# Shaping a nanobody against the endoribonuclease YoeB

The target is YoeB, an RNA-cleaving enzyme from bacteria of the family Aerococcaceae. The nanobody's site covers several of its strands, together with neighboring loops and parts of its helices.

Target sequence: MKIHWSRRAVIEREYWKEHNPKVYDKLYQLLGAIKETPYQGLGKREALKFDLSGYWSRRLTRQDRLVYRVTDQAIEVLSCKYHY

Starting nanobody: EVQLVESGGGLVQPGGSLRLSCAASGFTFSDALMYWVRQAPGKGLEWVSEIFGEGDWIKYADSVEGRFTISRDNAKNTLYLQMNSLRPEDTAVYYCAKPNVGDPDPVPAGSSRGQGTLVTVSS

The structures and the effect of each mutation are computed predictions, not measurements. Numbering runs sequentially along each chain and follows no antibody scheme.

At the start, the binder's CDR1 and CDR2 loops sit against a patch that includes target R8, Y55, R69 and L78. Its CDR3 loop runs along target S53 to R58 and reaches target R65. Each step mutates the best design so far and is compared with it.

## CDR3 and CDR1 along the target's strands

The first step makes two CDR3 mutations, P to E at position 104 and P to R at position 108, and comes out ahead in the prediction. Binder P104 rests against target Q40, W56 and R58, whereas E104 forms a backbone hydrogen bond to target S57. P108 lies against target F50, while R108 has no consistent partner in this variant.

Elsewhere, binder framework residues V37 and L45 settle onto target L52, although Y35 loses its hydrogen bond to target S53 and V101 leaves target Y55 and W56. Removing two rigid prolines may let the loop seat differently, but neither mutation can be credited alone. Both are carried forward.

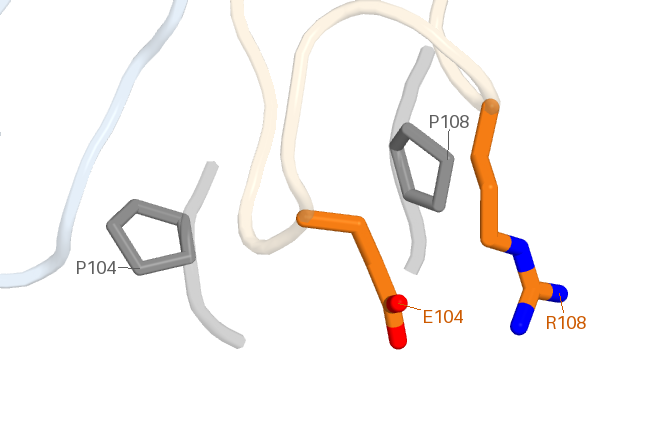
P to E at position 104 and P to R at position 108, with the old binder laid onto the new pose; close-ups show old side chains gray, new ones orange and target residues blue, though none is near enough to draw here. Only one of the repeated predictions is pictured each time, with dashes for its possible hydrogen bonds; only those that persist from model to model count as bonds in the text.

Changing L to S at position 33, in CDR1, puts the design far behind. Binder L33 nestles against target Y55 and L78, and with serine the prediction finds no reliable placement for the nanobody. A small polar side chain probably leaves that hydrophobic surface poorly covered.

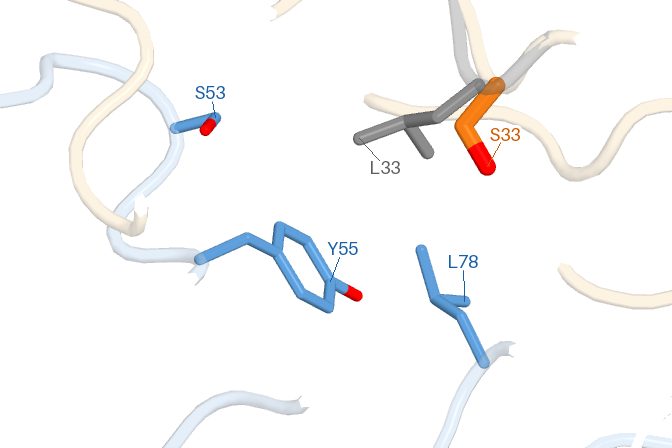
L to S at position 33, laid onto the earlier design's pose, with target S53, Y55 and L78.

Next is D to P at position 103, in CDR3, which comes out ahead. In the best design so far, D103 only grazes target R65, while the backbone of P103 hydrogen-bonds to target R59 and R65. Its neighbors gain too: the E104 backbone bonds to target R65, P106 meets target R58, and V107 pairs backbone to backbone with target S57, though V101 leaves target V67.

Proline restricts backbone motion, so it may hold this stretch in a shape that suits the target's strands. P103 is kept along with E104 and R108.

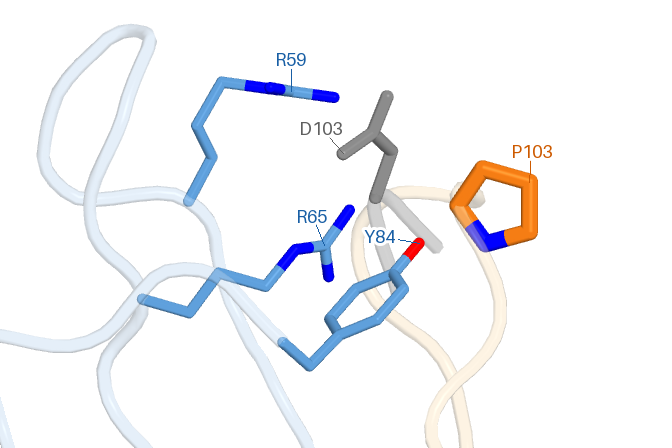
D to P at position 103, with target R59, R65 and Y84.

## The surface around target Y55

With E to N at position 50, in CDR2, the design lands far behind. Binder E50 forms a hydrogen bond to target Y55 and a salt bridge with target R69; the variant has no dependable predicted arrangement. Asparagine is shorter and neutral, so it probably lacks both the reach and the charge for these partners.

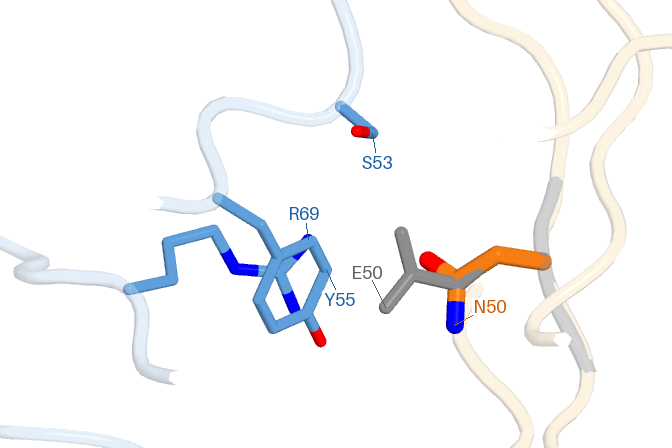
E to N at position 50, laid onto the earlier design's pose, with target S53, Y55 and R69.

Also in CDR2, W to K at position 57 comes out far behind. The binder's tryptophan lies across target S6, E76 and L78 and hydrogen-bonds to target Y55. Lysine could in principle pair with target E76, but no convincing complex emerges. A flexible chain is probably a poor substitute for the broad, flat ring.

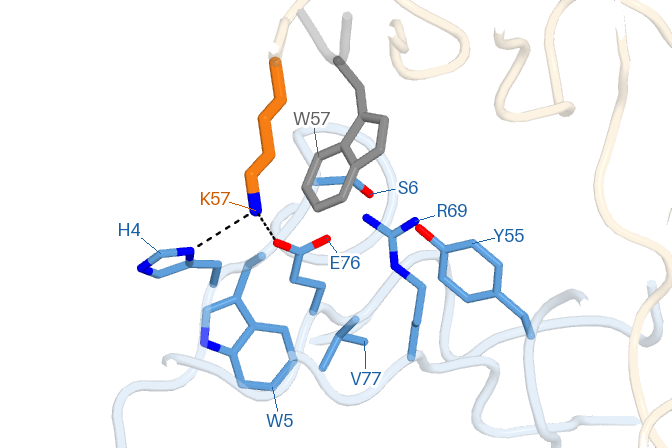
W to K at position 57, with target residues including S6, Y55 and E76.

The following step, W to Y at position 57, also falls far behind. Tyrosine is aromatic and can donate a hydrogen bond, yet the nanobody's placement becomes uncertain. Its ring is smaller and its donor sits elsewhere, which suggests that covering target L78 while bonding to target Y55 depends on tryptophan's particular shape.

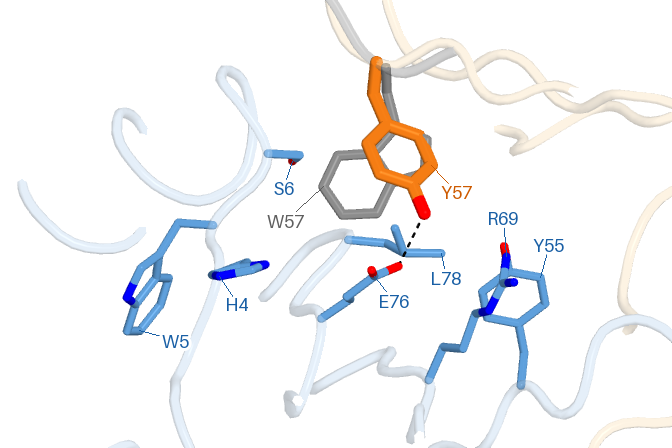
W to Y at position 57, with target residues including S6, Y55, E76 and L78.

Back in CDR1, L to Y at position 33 leaves the design far behind in the prediction. There is no trustworthy structure from which to read new contacts. The space that leucine fills beside target Y55 and L78 may be too tight for a rigid ring with a polar tip.

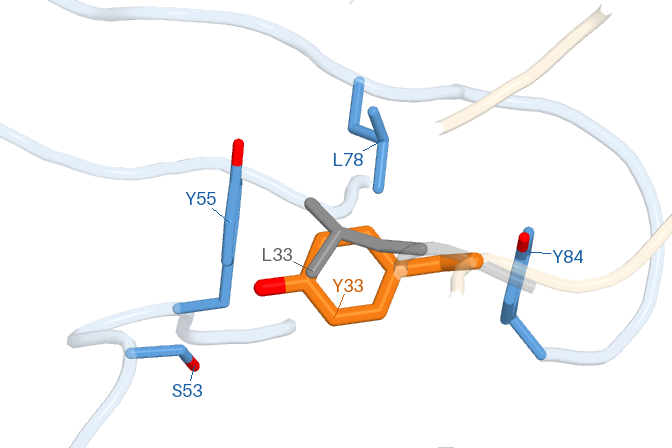
L to Y at position 33, with target S53, Y55, L78 and Y84.

Mutating E to S at position 50 sets the design far back, and the predicted docking is unreliable. Serine has a hydroxyl, but it is probably too short to take over glutamate's hydrogen bond to target Y55, and it cannot form a salt bridge with target R69.

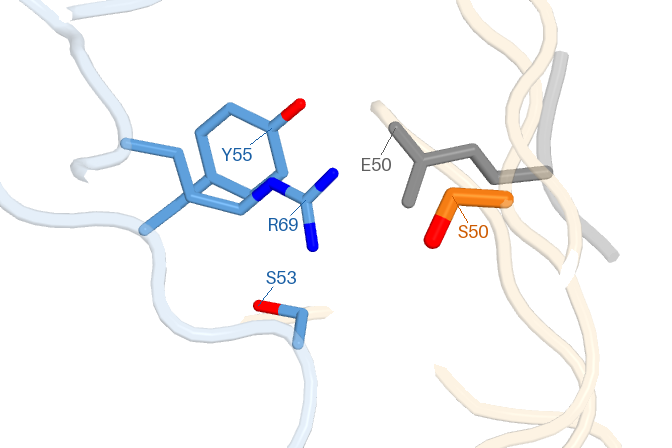
E to S at position 50, with target S53, Y55 and R69.

The variant with W to Q at position 57 finishes far behind, without a well-defined position on the target. Glutamine, like tryptophan, has a side-chain NH that might bond to target Y55. It offers no ring to spread over target S6, E76 and L78, so a donor alone appears insufficient.

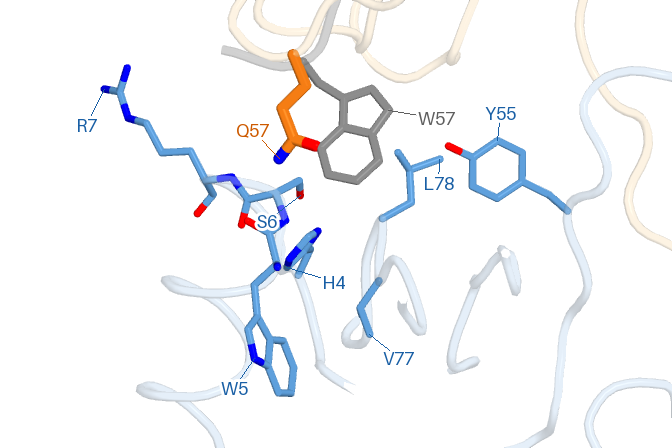
W to Q at position 57, laid onto the earlier design's pose, with target residues including S6, Y55 and L78.

## CDR3 and the patch beside target R8

Two CDR3 mutations, E to D at position 104 and P to G at position 106, together come out behind. D104 keeps the backbone hydrogen bond that E104 makes to target R65. P106 leans on target Q40 and R58, whereas G106 merely brushes target S57 and R65. Binder V101 and V107 also lose their contacts with target S57, and R108, which touches target F50 in the best design so far, no longer does. Glycine may loosen the loop, though this step does not isolate its effect.

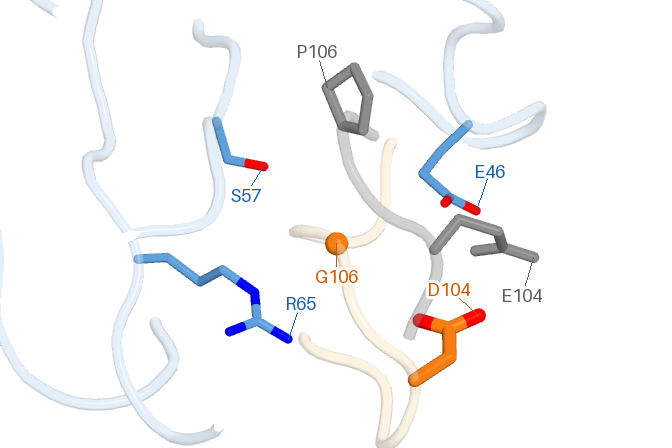
P to G at position 106 and E to D at position 104, with the old binder laid onto the new pose, near target E46, S57 and R65.

Combining F to D at position 52, in CDR2, with S to A at position 111, in CDR3, drops the design far behind. Binder F52 sits against target S6, R8 and L78, while S111 scarcely reaches target D51. The variant cannot be placed with confidence. Losing the ring seems the likelier cause, but the two effects are not separated.

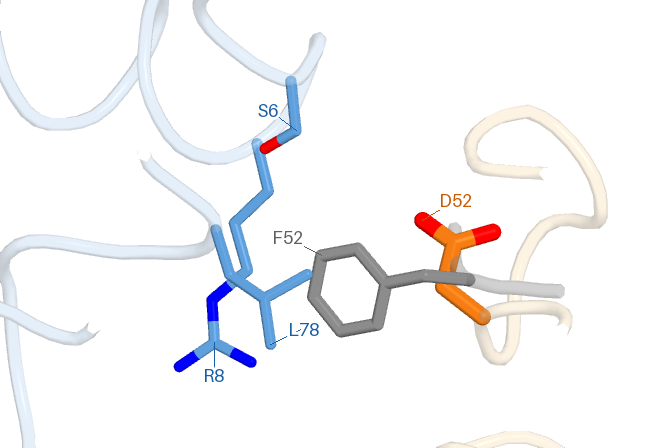
F to D at position 52, with target S6, R8 and L78.

Another pair, F to Y at position 52 and V to K at position 107, comes out behind. Y52 preserves phenylalanine's contacts with target S6, R8 and L78. In CDR3, K107 loses valine's backbone pairing with target S57 and finds no lasting replacement. The nanobody shifts, V101 leaves target S57, and P103 and E104 lose their backbone bonds to target R65. The losses cluster in CDR3, yet either the lysine or the added hydroxyl could cause the shift.

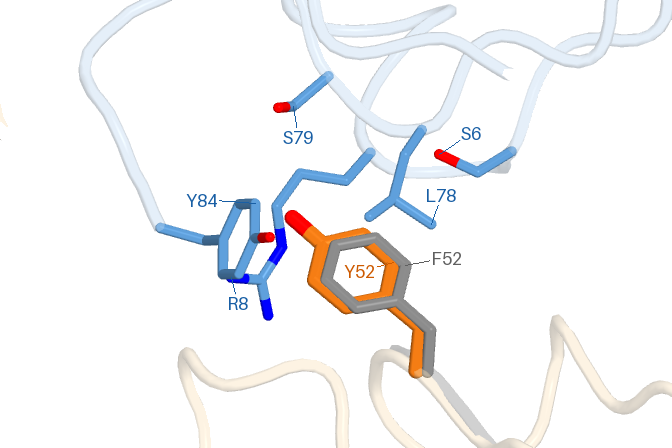
F to Y at position 52, with target residues including S6, R8 and L78.

## The center of the site and its flanks

The mutation L to W at position 33 comes out far behind. Leucine's fit against target Y55 and L78 gives way to an uncertain complex. Together with the serine and tyrosine results, this suggests a space suited to a medium-sized nonpolar side chain.

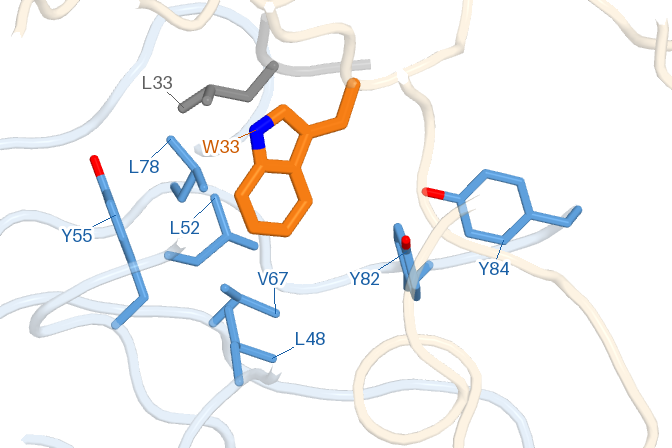
L to W at position 33, with target residues including Y55, V67 and L78.

Making L to R at position 33 alongside R to N at position 108 also leaves the design far behind, with no credible docking. The first mutation puts a charge where leucine meets target Y55 and L78. The second removes an arginine that, in the best design so far, bonds to the backbone of target A47 and D51 and lies against target F50 and W56. Either change could be costly.

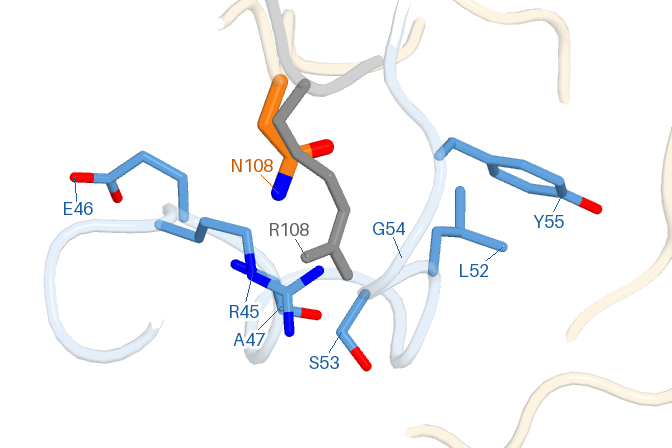
R to N at position 108, with target residues including E46, A47 and L52.

With E to Q at position 50, the prediction places the design far behind. Glutamate's bonds to target Y55 and R69 are reduced to a glancing contact with R69. Binder W57 gains target H4 and V77 but loses its bond to target Y55, P106 leaves target R58, and R108 trades target F50 for a salt bridge with target D51. Glutamine nearly matches glutamate in size, so the missing negative charge is the simplest explanation for all three replacements here.

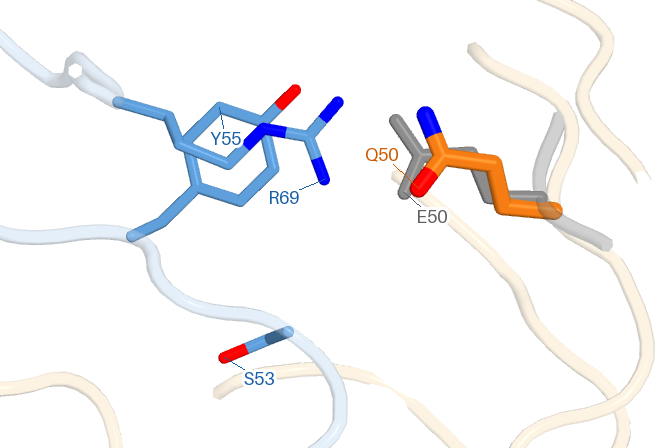
E to Q at position 50, with target S53, Y55 and R69.

The next step pairs F to D at position 52 with P to N at position 99 and comes out far behind. Of phenylalanine's contacts, D52 retains only a faint one with target L78. Nearby, binder D31 loses its salt bridge with target R8 and D56 its bond to the backbone of target R7. In CDR3, P99 hardly meets target D51 and S53, whereas N99 hydrogen-bonds to S53, and V101 moves from target S57 to V67. The new bond apparently cannot offset the losses.

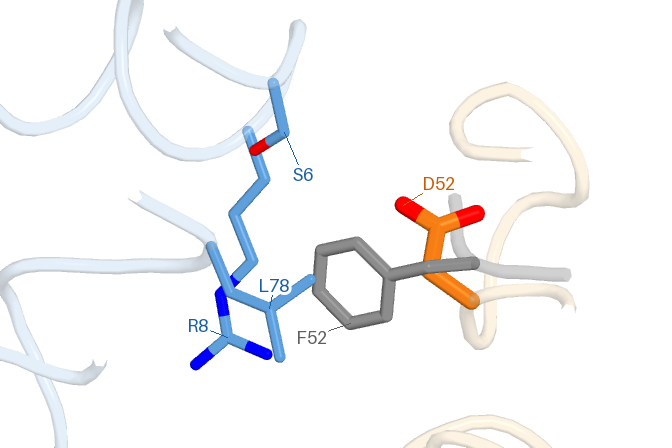
F to D at position 52, beside target S6, R8 and L78.

On its own, F to R at position 52 falls far behind, and the nanobody has no clear placement. Arginine removes the ring from target S6, R8 and L78 and may be repelled by R8. Since the aspartate variants also trail badly, this patch seems to prefer an aromatic surface to either charge.

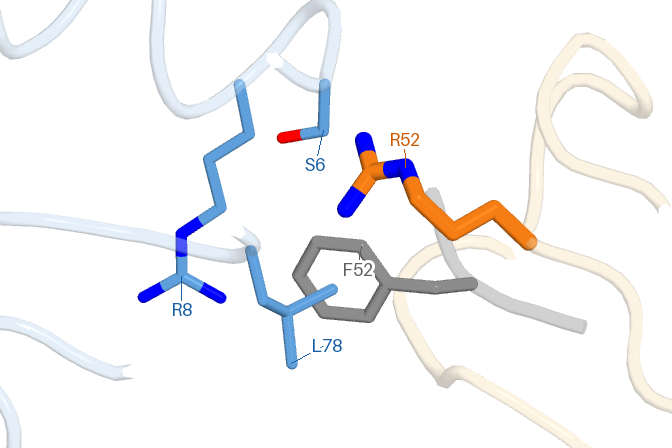
F to R at position 52, with target S6, R8 and L78.

Changing P to L at position 99, in CDR3, brings the design out ahead. Where proline only skims target D51 and S53, leucine rests against target Y55. Binder E50 also closes onto target Y55, and Y35 bonds to the backbone of target D51, while V101 loses target S57 and E104 its backbone bond to target R65. Leucine's longer nonpolar side chain plausibly completes the packing around the target's tyrosine. The mutation is kept.

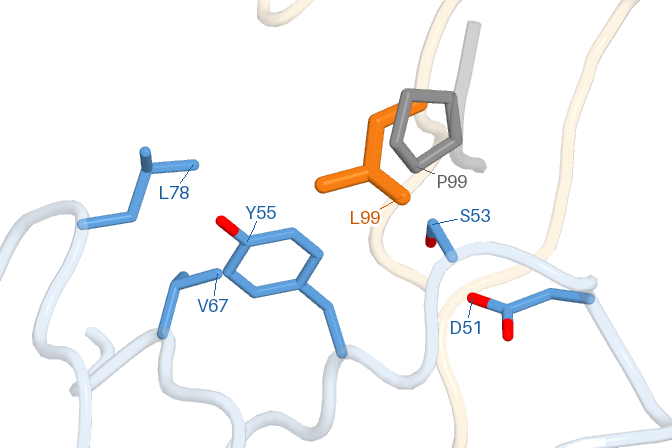
P to L at position 99, with target D51, S53, Y55, V67 and L78.

## The whole interface

The best design overall carries L99, P103, E104 and R108. It comes out far ahead of the starting nanobody in the prediction, with moderate confidence in its modelled interface.

Final nanobody: EVQLVESGGGLVQPGGSLRLSCAASGFTFSDALMYWVRQAPGKGLEWVSEIFGEGDWIKYADSVEGRFTISRDNAKNTLYLQMNSLRPEDTAVYYCAKLNVGPEDPVRAGSSRGQGTLVTVSS

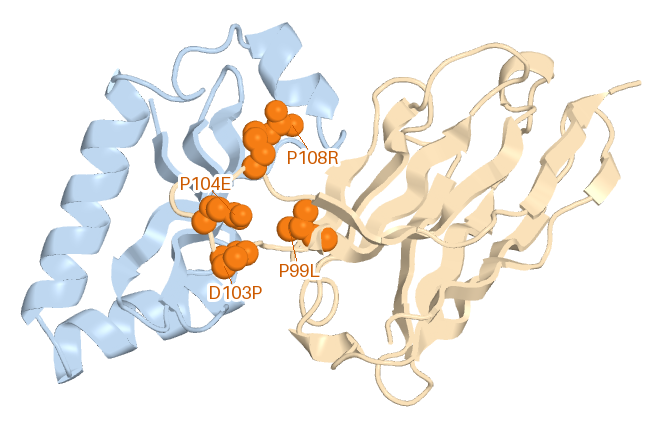
The whole final complex, with the target pale blue, the binder pale orange and side chains that differ from the start as orange spheres.

The predictions favor a binder that fits closely around target Y55 and L78. That means a medium-sized nonpolar leucine at position 33, a negatively charged glutamate at 50 facing target R69, an aromatic phenylalanine at 52, and tryptophan at 57 for both its broad ring and its hydrogen bond. Leucine at 99 adds nonpolar contact with target Y55.

Farther along CDR3, they favor a loop that offers its backbone to the target's strands, with proline at 103 and valine at 107. They also favor E104, P106 and R108, although these, like V107, are tested only in paired mutations. The changes to avoid are small polar or bulky residues at 33, neutral replacements at 50, charges at 52, smaller side chains at 57, and combinations that pull CDR3 away from target S57.